Student: The site on this Lachnospiraceae peptide maturation system acyl carrier-related protein is largely helical and mixes greasy side chains with charges of both signs. How can a nanobody satisfy both?

Target: MEDNRTSIKKRLDDIFIEKMGYLVNRLTNDQRSKSLLSDSAGMQARDLLKLYMELENEFHIDFNPLVLDGNFDKYDCLLGYIVRKTGEKNVN

Starting nanobody: DVQLQASGGGSVQAGGSLRLSCVASQNVSIFKSLGWYRQVPGSQRERVALIYKGEGVAAGSVEGRFTISRDNAKNSIYLQMNNLKPEDSAVYYCRASTSDSYWGQGTQVTVSS

In silico complex, binder last:
């Protein structure tokens, strides 16, 4: 749902900014579909792993499938995963 | 079938150190993700450390105090815990994952003032 996605996006961005010190709001649409580890996005690998742990504790969902697939390094994949997993529990 | 045996817990005074061990019945190199969680009764488990693709990190709540490592030759995962605080008292669980997850039985850590 659009409101749920908007709320989740805000919570995700707040964690990036407040807990990781990463200004995710400056990412372009192109950068959101590409690796955060790229030179243009400039995020460090260990910061992504810390982010994953923060998100797991915030949203109470298991991020292992996304991490094991290697897709947690893209903003759009993180957002999509969170929206899907929380939306699946809220919508019949 | 994968078995994880956790050990190394115990009682220690605040400021002390402990090293937790987790021995796998299979080669630990087959796992994509290795980690340590802790749980206080009545609360959800909290991940405190993670190894993924050779990169080990600790959660912000224990950063600078806890270090995760592995020893492939001993099929073991470790959690070095330094400068322990009473709020670190919990049951600590190791986790190892492929497409499925496997958990150790837990080891109690109790930190007294």
């Amino acid at each position: 749902m659009e409101d749920n996605r908007t709320s989740i996006k805000k919570r995700l961005d707040d964690i990036f900014i407040e807990k990781m010190g990463y200004l995710v709001n400056r990412l372009t649409n192109d950068q959101r579909s590409k690796s955060l580890l790229s030179d243009s996005a400039g995020m460090q690998a260990r910061d992504l792993l810390k982010l994953y742990m923060e998100l797991e504790n915030e949203f109470h969902i298991d991020f292992n499938p996304l991490v094991l697939d290697g897709n947690f390094d893209k903003y759009d994949c993180l957002l999509g995963y969170i929206v899907r997993k929380t939306g699946e529990k809220n919508v019949n | 079938d994968v078995q994880l045996q956790a050990s190394g817990g115990g009682s220690v005074q605040a400021g002390g150190s402990l090293r937790l061990s987790c021995v796998a019945s299979q080669n630990v190199s087959i796992f994509k993700s290795l980690g340590w969680y802790r749980q206080v009764p009545g609360s959800q488990r909290e991940r405190v450390a993670l190894i993924y693709k050779g990169e080990g990190v600790a959660a912000g709540s224990v950063e600078g105090r806890f270090t995760i490592s592995r020893d492939n030759a001993k099929n073991s995962i470790y959690l070095q815990m330094n400068n322990l605080k009473p709020e670190d008292s919990a049951v600590y669980y190791c986790r190892a994952s492929t497409s499925d997850s496997y958990w150790g039985q837990g080891t109690q850590v109790t930190v007294s003032s």

Tutor: Compare each candidate with the incumbent, the best design so far, numbering each chain sequentially rather than by an antibody scheme. Every structure and outcome here comes from computation, not from an assay.

Student: Predict the effect of L50F/T98G/S101T on complex formation.

Tutor: It is predicted to be strongly disfavoured. CDR2's L50 rests on target L49, while T98 and S101 in CDR3 only graze the target. Phenylalanine may crowd that contact, but no reliable pose emerges to show it.

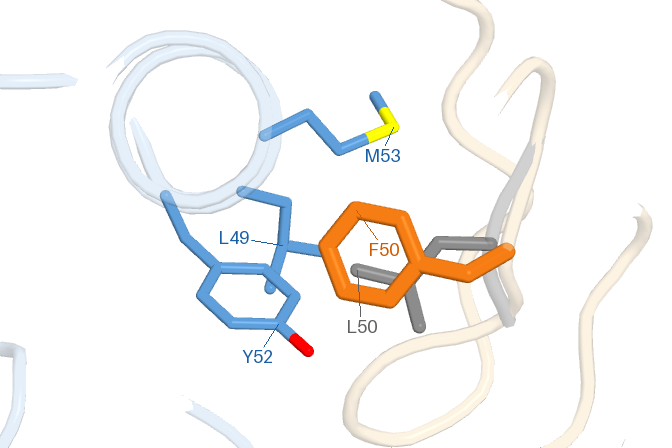
L50F, laid onto the earlier pose, near target L49, Y52 and M53, with the old side chain gray, the new orange and target residues blue. The close-ups each come from a single predicted structure, whose polar contacts are dashed; the text goes by what most predictions agree on, which may be fewer bonds.

Student: Should I expect S97M/T98V to boost binding?

Tutor: No, expect a decline, with no dependable pose. CDR3's S97 hydrogen-bonds to target N64, and methionine lacks the hydroxyl, though valine may also contribute.

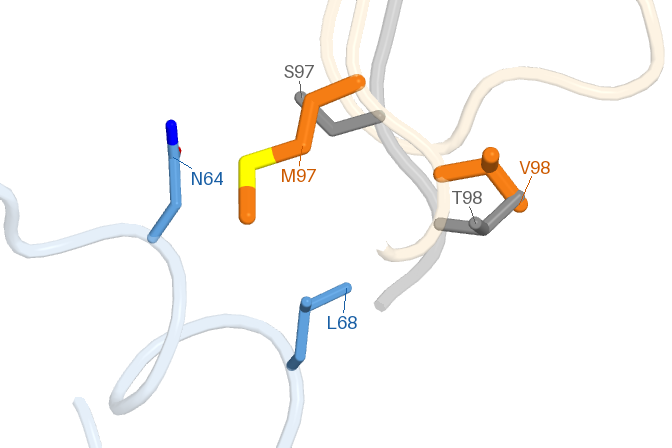
S97M/T98V beside target N64 and L68.

Student: How does A59R/R95L alter recognition?

Tutor: Predicted recognition worsens sharply, and the binder cannot be placed confidently. CDR2's small A59 lies against target M53, and CDR3's R95 pairs with target D62. Added bulk or lost charge could each be responsible.

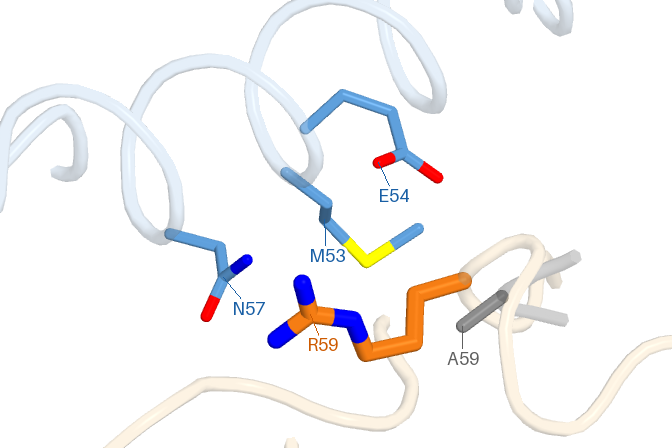
A59R near target M53, E54 and N57.

Student: Does the nanobody bind better with K32A/S97T?

Tutor: No, worse in the prediction, and the pose is uncertain. Alanine removes most of the CDR1 side chain lying on target L68, whereas threonine keeps a hydroxyl that could serve target N64.

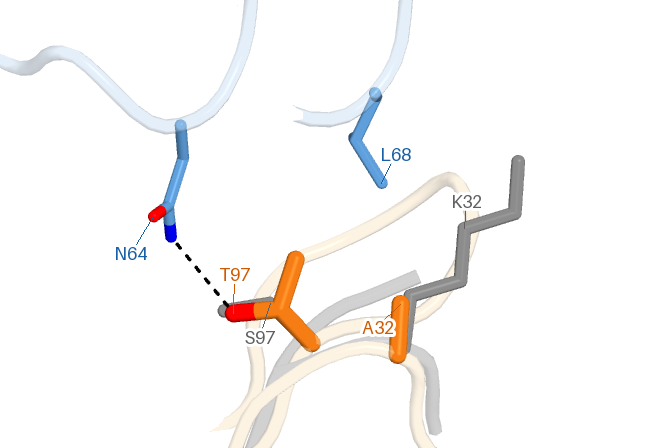
K32A/S97T near target N64 and L68.

Student: What is the forecast for E55L?

Tutor: Complex formation is predicted to be favoured. This CDR2 position gives up a salt bridge to target R46, keeps packing against R46 and L49, and adds A45. Covering that helix with hydrocarbon apparently outweighs the ion pair. This becomes the incumbent.

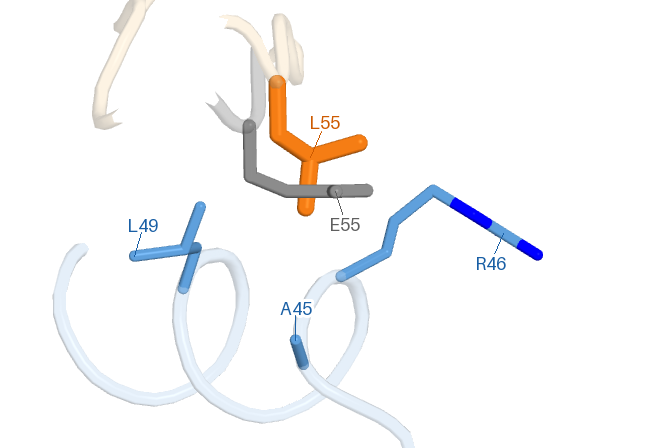
E55L against target A45, R46 and L49.

Student: Is a boost likely from V57Y?

Tutor: No, expect a steep decline. CDR2's V57 nestles among target R46, L49, K50 and M53. Tyrosine yields no trustworthy pose, probably because its ring is too large there.

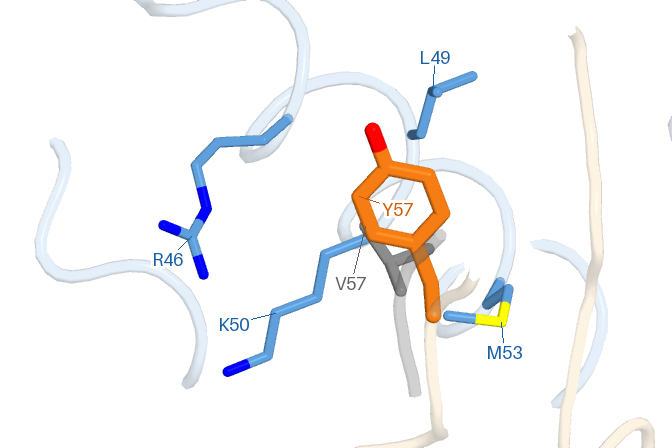
V57Y among target R46, L49, K50 and M53.

Student: What does K32I/S33I do to recognition?

Tutor: Predicted recognition improves. In the incumbent's CDR1, K32 pairs with target D69 and S33 just brushes P65. Now I32 meets target L68, and I33 covers N64, V67 and L68. Branched hydrocarbon plausibly suits this greasy patch, and both replacements carry forward.

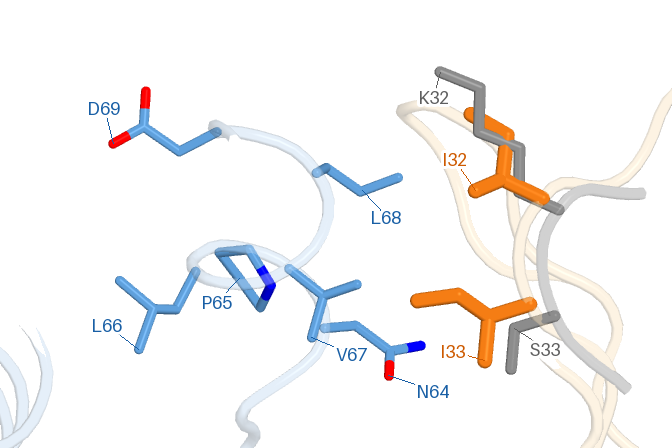
K32I/S33I along target N64 to D69.

Student: Is binding better with I33V/Y52N?

Tutor: No, it is predicted to be worse. Of its target partners, V33 keeps only L68. In CDR2, N52 retains target L49 and hydrogen-bonds to D69, but loses the tyrosine's contacts with V67 and F72. The pose shifts, and new polar contacts seemingly cannot repay the lost packing.

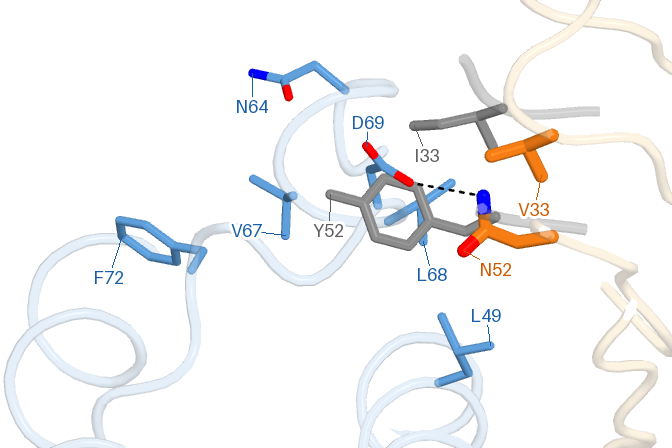
I33V/Y52N near target L49, V67, L68 and F72.

Student: Predict the outcome of A58E/A59L/R95K.

Tutor: Complex formation is predicted to be disfavoured. CDR2's position 58 remains peripheral, L59 moves from target M53 to E54, and K95 loses arginine's hold on target D62 and N64. Lysine keeps the charge but lacks the forked tip, which may matter. Binder I33 also loses packing.

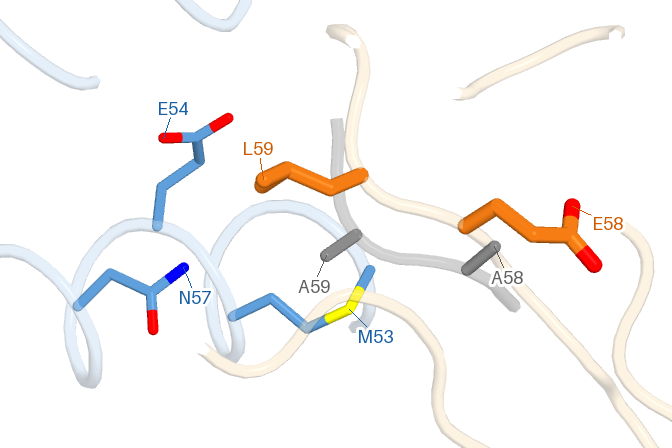
A58E/A59L near target M53, E54 and N57.

Student: Should A58R alone boost binding?

Tutor: No, expect a large drop and no reliable pose. Binder A58 only skims target K50 and M53, so lost contacts explain little. Repulsion from target R46 and K50 is one possibility.

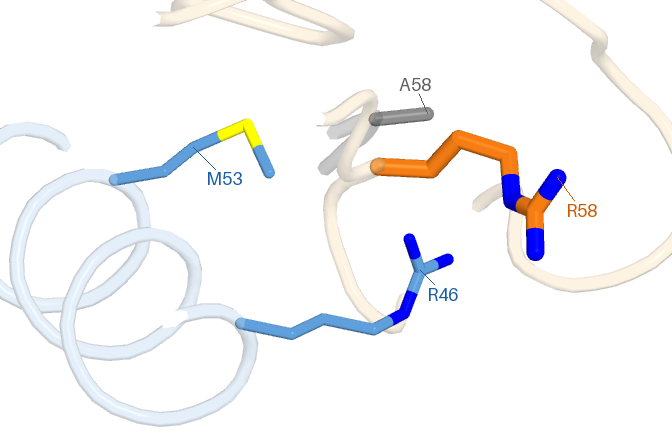
A58R near target R46 and M53.

Student: How does recognition change with L50S/Y52A/A58V?

Tutor: It worsens greatly in the model. Both shortened CDR2 side chains still reach target L49, but position 50 loses M53 and position 52 loses V67 and F72. Binder V58 stays marginal. The hydrophobic centre is probably left underfilled.

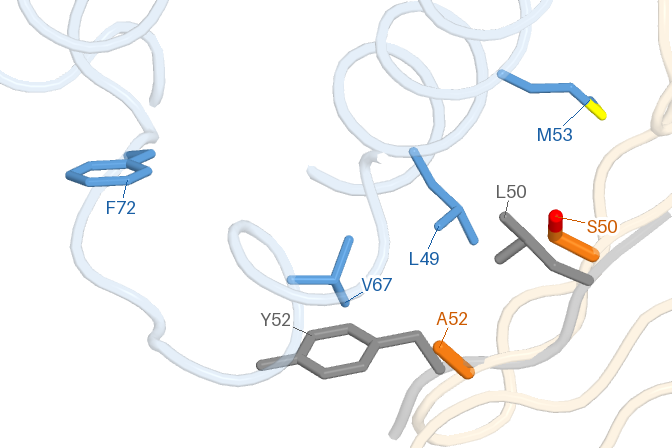
L50S/Y52A facing target L49, M53, V67 and F72.

Student: Does S97T on its own bind better?

Tutor: No, about the same by prediction, so the incumbent stays. Threonine preserves the hydrogen bond to target N64. That casts suspicion on K32A in the earlier pair, although the background differs.

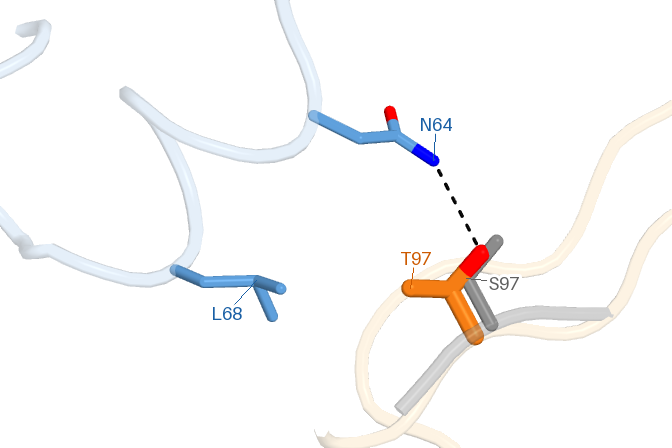
S97T beside target N64 and L68.

Student: What is predicted for I33H/L55F/S101Y?

Tutor: Complex formation is predicted to be heavily disfavoured, with no credible pose. Polar histidine replaces the isoleucine on target V67 and L68, phenylalanine enlarges the contact at target A45, and tyrosine adds bulk to CDR3. Any of these rings could fit badly.

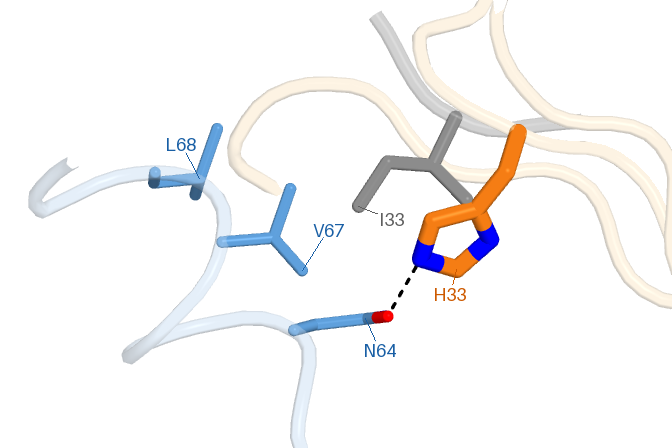
I33H near target N64, V67 and L68.

Student: Would you expect a boost from T98N?

Tutor: No, expect essentially no change, and the incumbent remains. Either side chain only brushes target L68, so this CDR3 position probably contributes little.

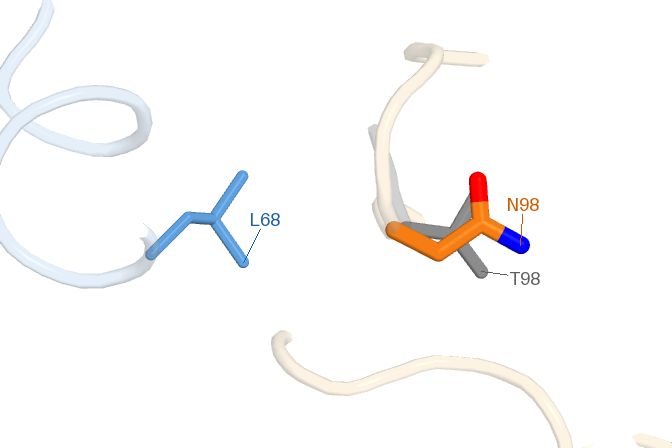
T98N beside target L68.

Student: How is recognition affected by I32W/Y52M/L55D?

Tutor: Predicted recognition falls steeply, leaving the pose unresolved. Tryptophan adds bulk by target L68, methionine removes the ring spanning L49, V67 and F72, and aspartate returns an acid to where leucine did better. Their effects cannot be separated.

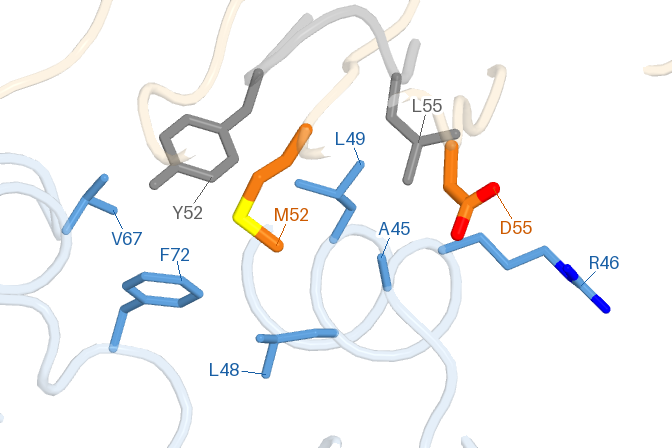
Y52M/L55D near target A45, R46, L49, V67 and F72.

Student: Does L55F/V57K bind any better?

Tutor: No, much worse in the prediction, without a convincing pose. Both positions lie on the target helix bearing R46 and L49. Lysine would bring positive charge near target R46 and K50 and, like tyrosine, may overfill valine's space. Phenylalanine could share the blame.

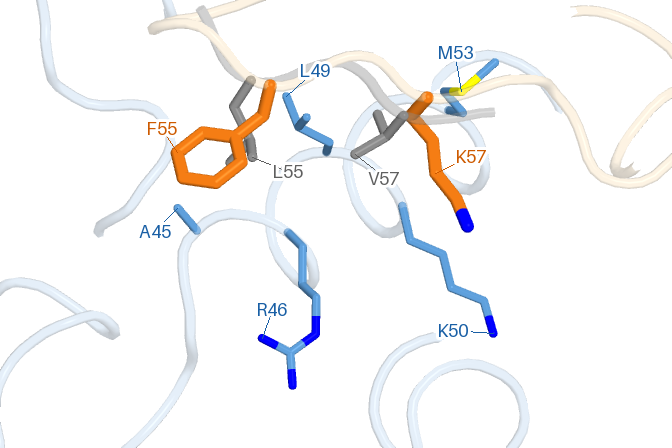
L55F/V57K along target A45, R46, L49, K50 and M53.

Student: Predict complex formation with G56A/S97T/T98M.

Tutor: It is predicted to be favoured. CDR2's G56 has no stable contact in the incumbent, whereas A56 hydrogen-bonds through its backbone to target R46. Binder T97 keeps its bond to target N64, and M98 only grazes L68. Alanine may steady the loop, but no candidate isolates it. All three carry forward, despite a lost salt bridge between binder R47 and target D62.

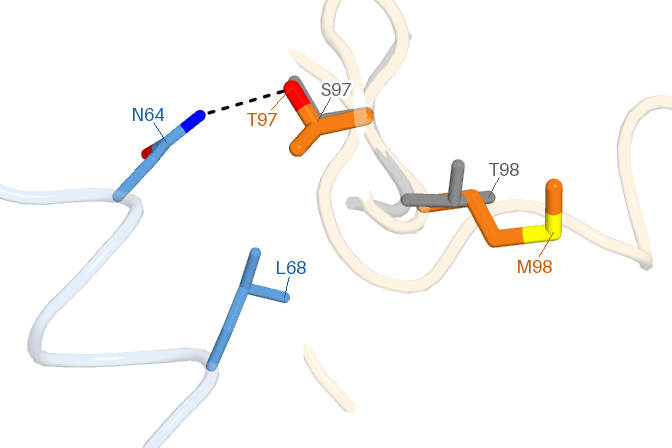
S97T/T98M near target N64 and L68.

Student: Should I expect I33V/Y52F/R95G to help?

Tutor: No, expect a severe decline. Binder V33 and G95 make no lasting target contact, giving up the packing around V67 and L68 and the salt bridge to D62. Binder F52 keeps only target L49. Three regions loosen together, so no single replacement can be blamed.

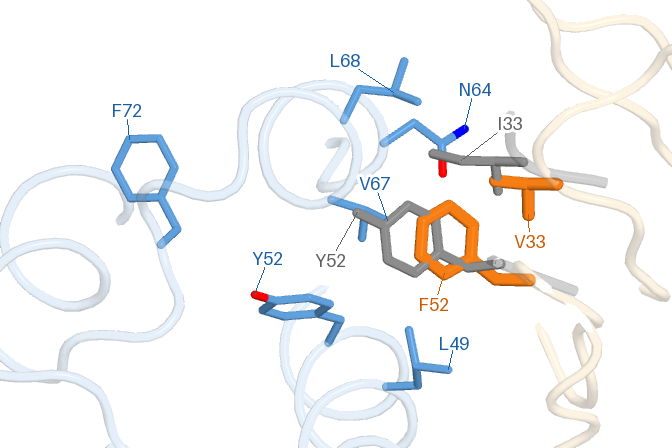
I33V/Y52F near target L49, N64, V67, L68 and F72.

Student: Which design is best overall?

Tutor: The one carrying K32I/S33I/E55L/G56A/S97T/T98M. It is predicted to bind far better than the start, though its modelled interface is only moderately confident.

Final nanobody: DVQLQASGGGSVQAGGSLRLSCVASQNVSIFIILGWYRQVPGSQRERVALIYKGLAVAAGSVEGRFTISRDNAKNSIYLQMNNLKPEDSAVYYCRATMSDSYWGQGTQVTVSS

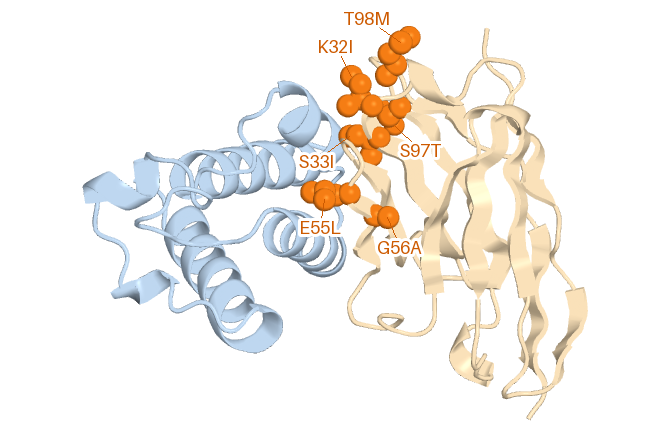
The final complex, target pale blue and binder pale orange, with side chains that differ from the start as orange spheres.

Student: So what does this target want from a binder?

Tutor: The predictions favour well-fitted hydrocarbon at the centre. On the binder, L50, L55, V57 and small A59 cover the target helix from A45 to M53, Y52 spans target L49, V67 and F72, and isoleucines at 32 and 33 cover the patch around target L68.

Around that, they favour keeping polar partners: R95 for target D62, a small hydroxyl side chain at 97 for target N64, and the backbone of A56 for target R46. Framework R47 and E63, never varied, pair with target E56 and K50. Binder position 98 appears tolerant.

They argue against tyrosine at binder position 57 and arginine at 58. Less directly, since those replacements come in groups, they warn against shrinking 33, 50 or 52, putting rings at 33, 50 or 55, and giving up R95.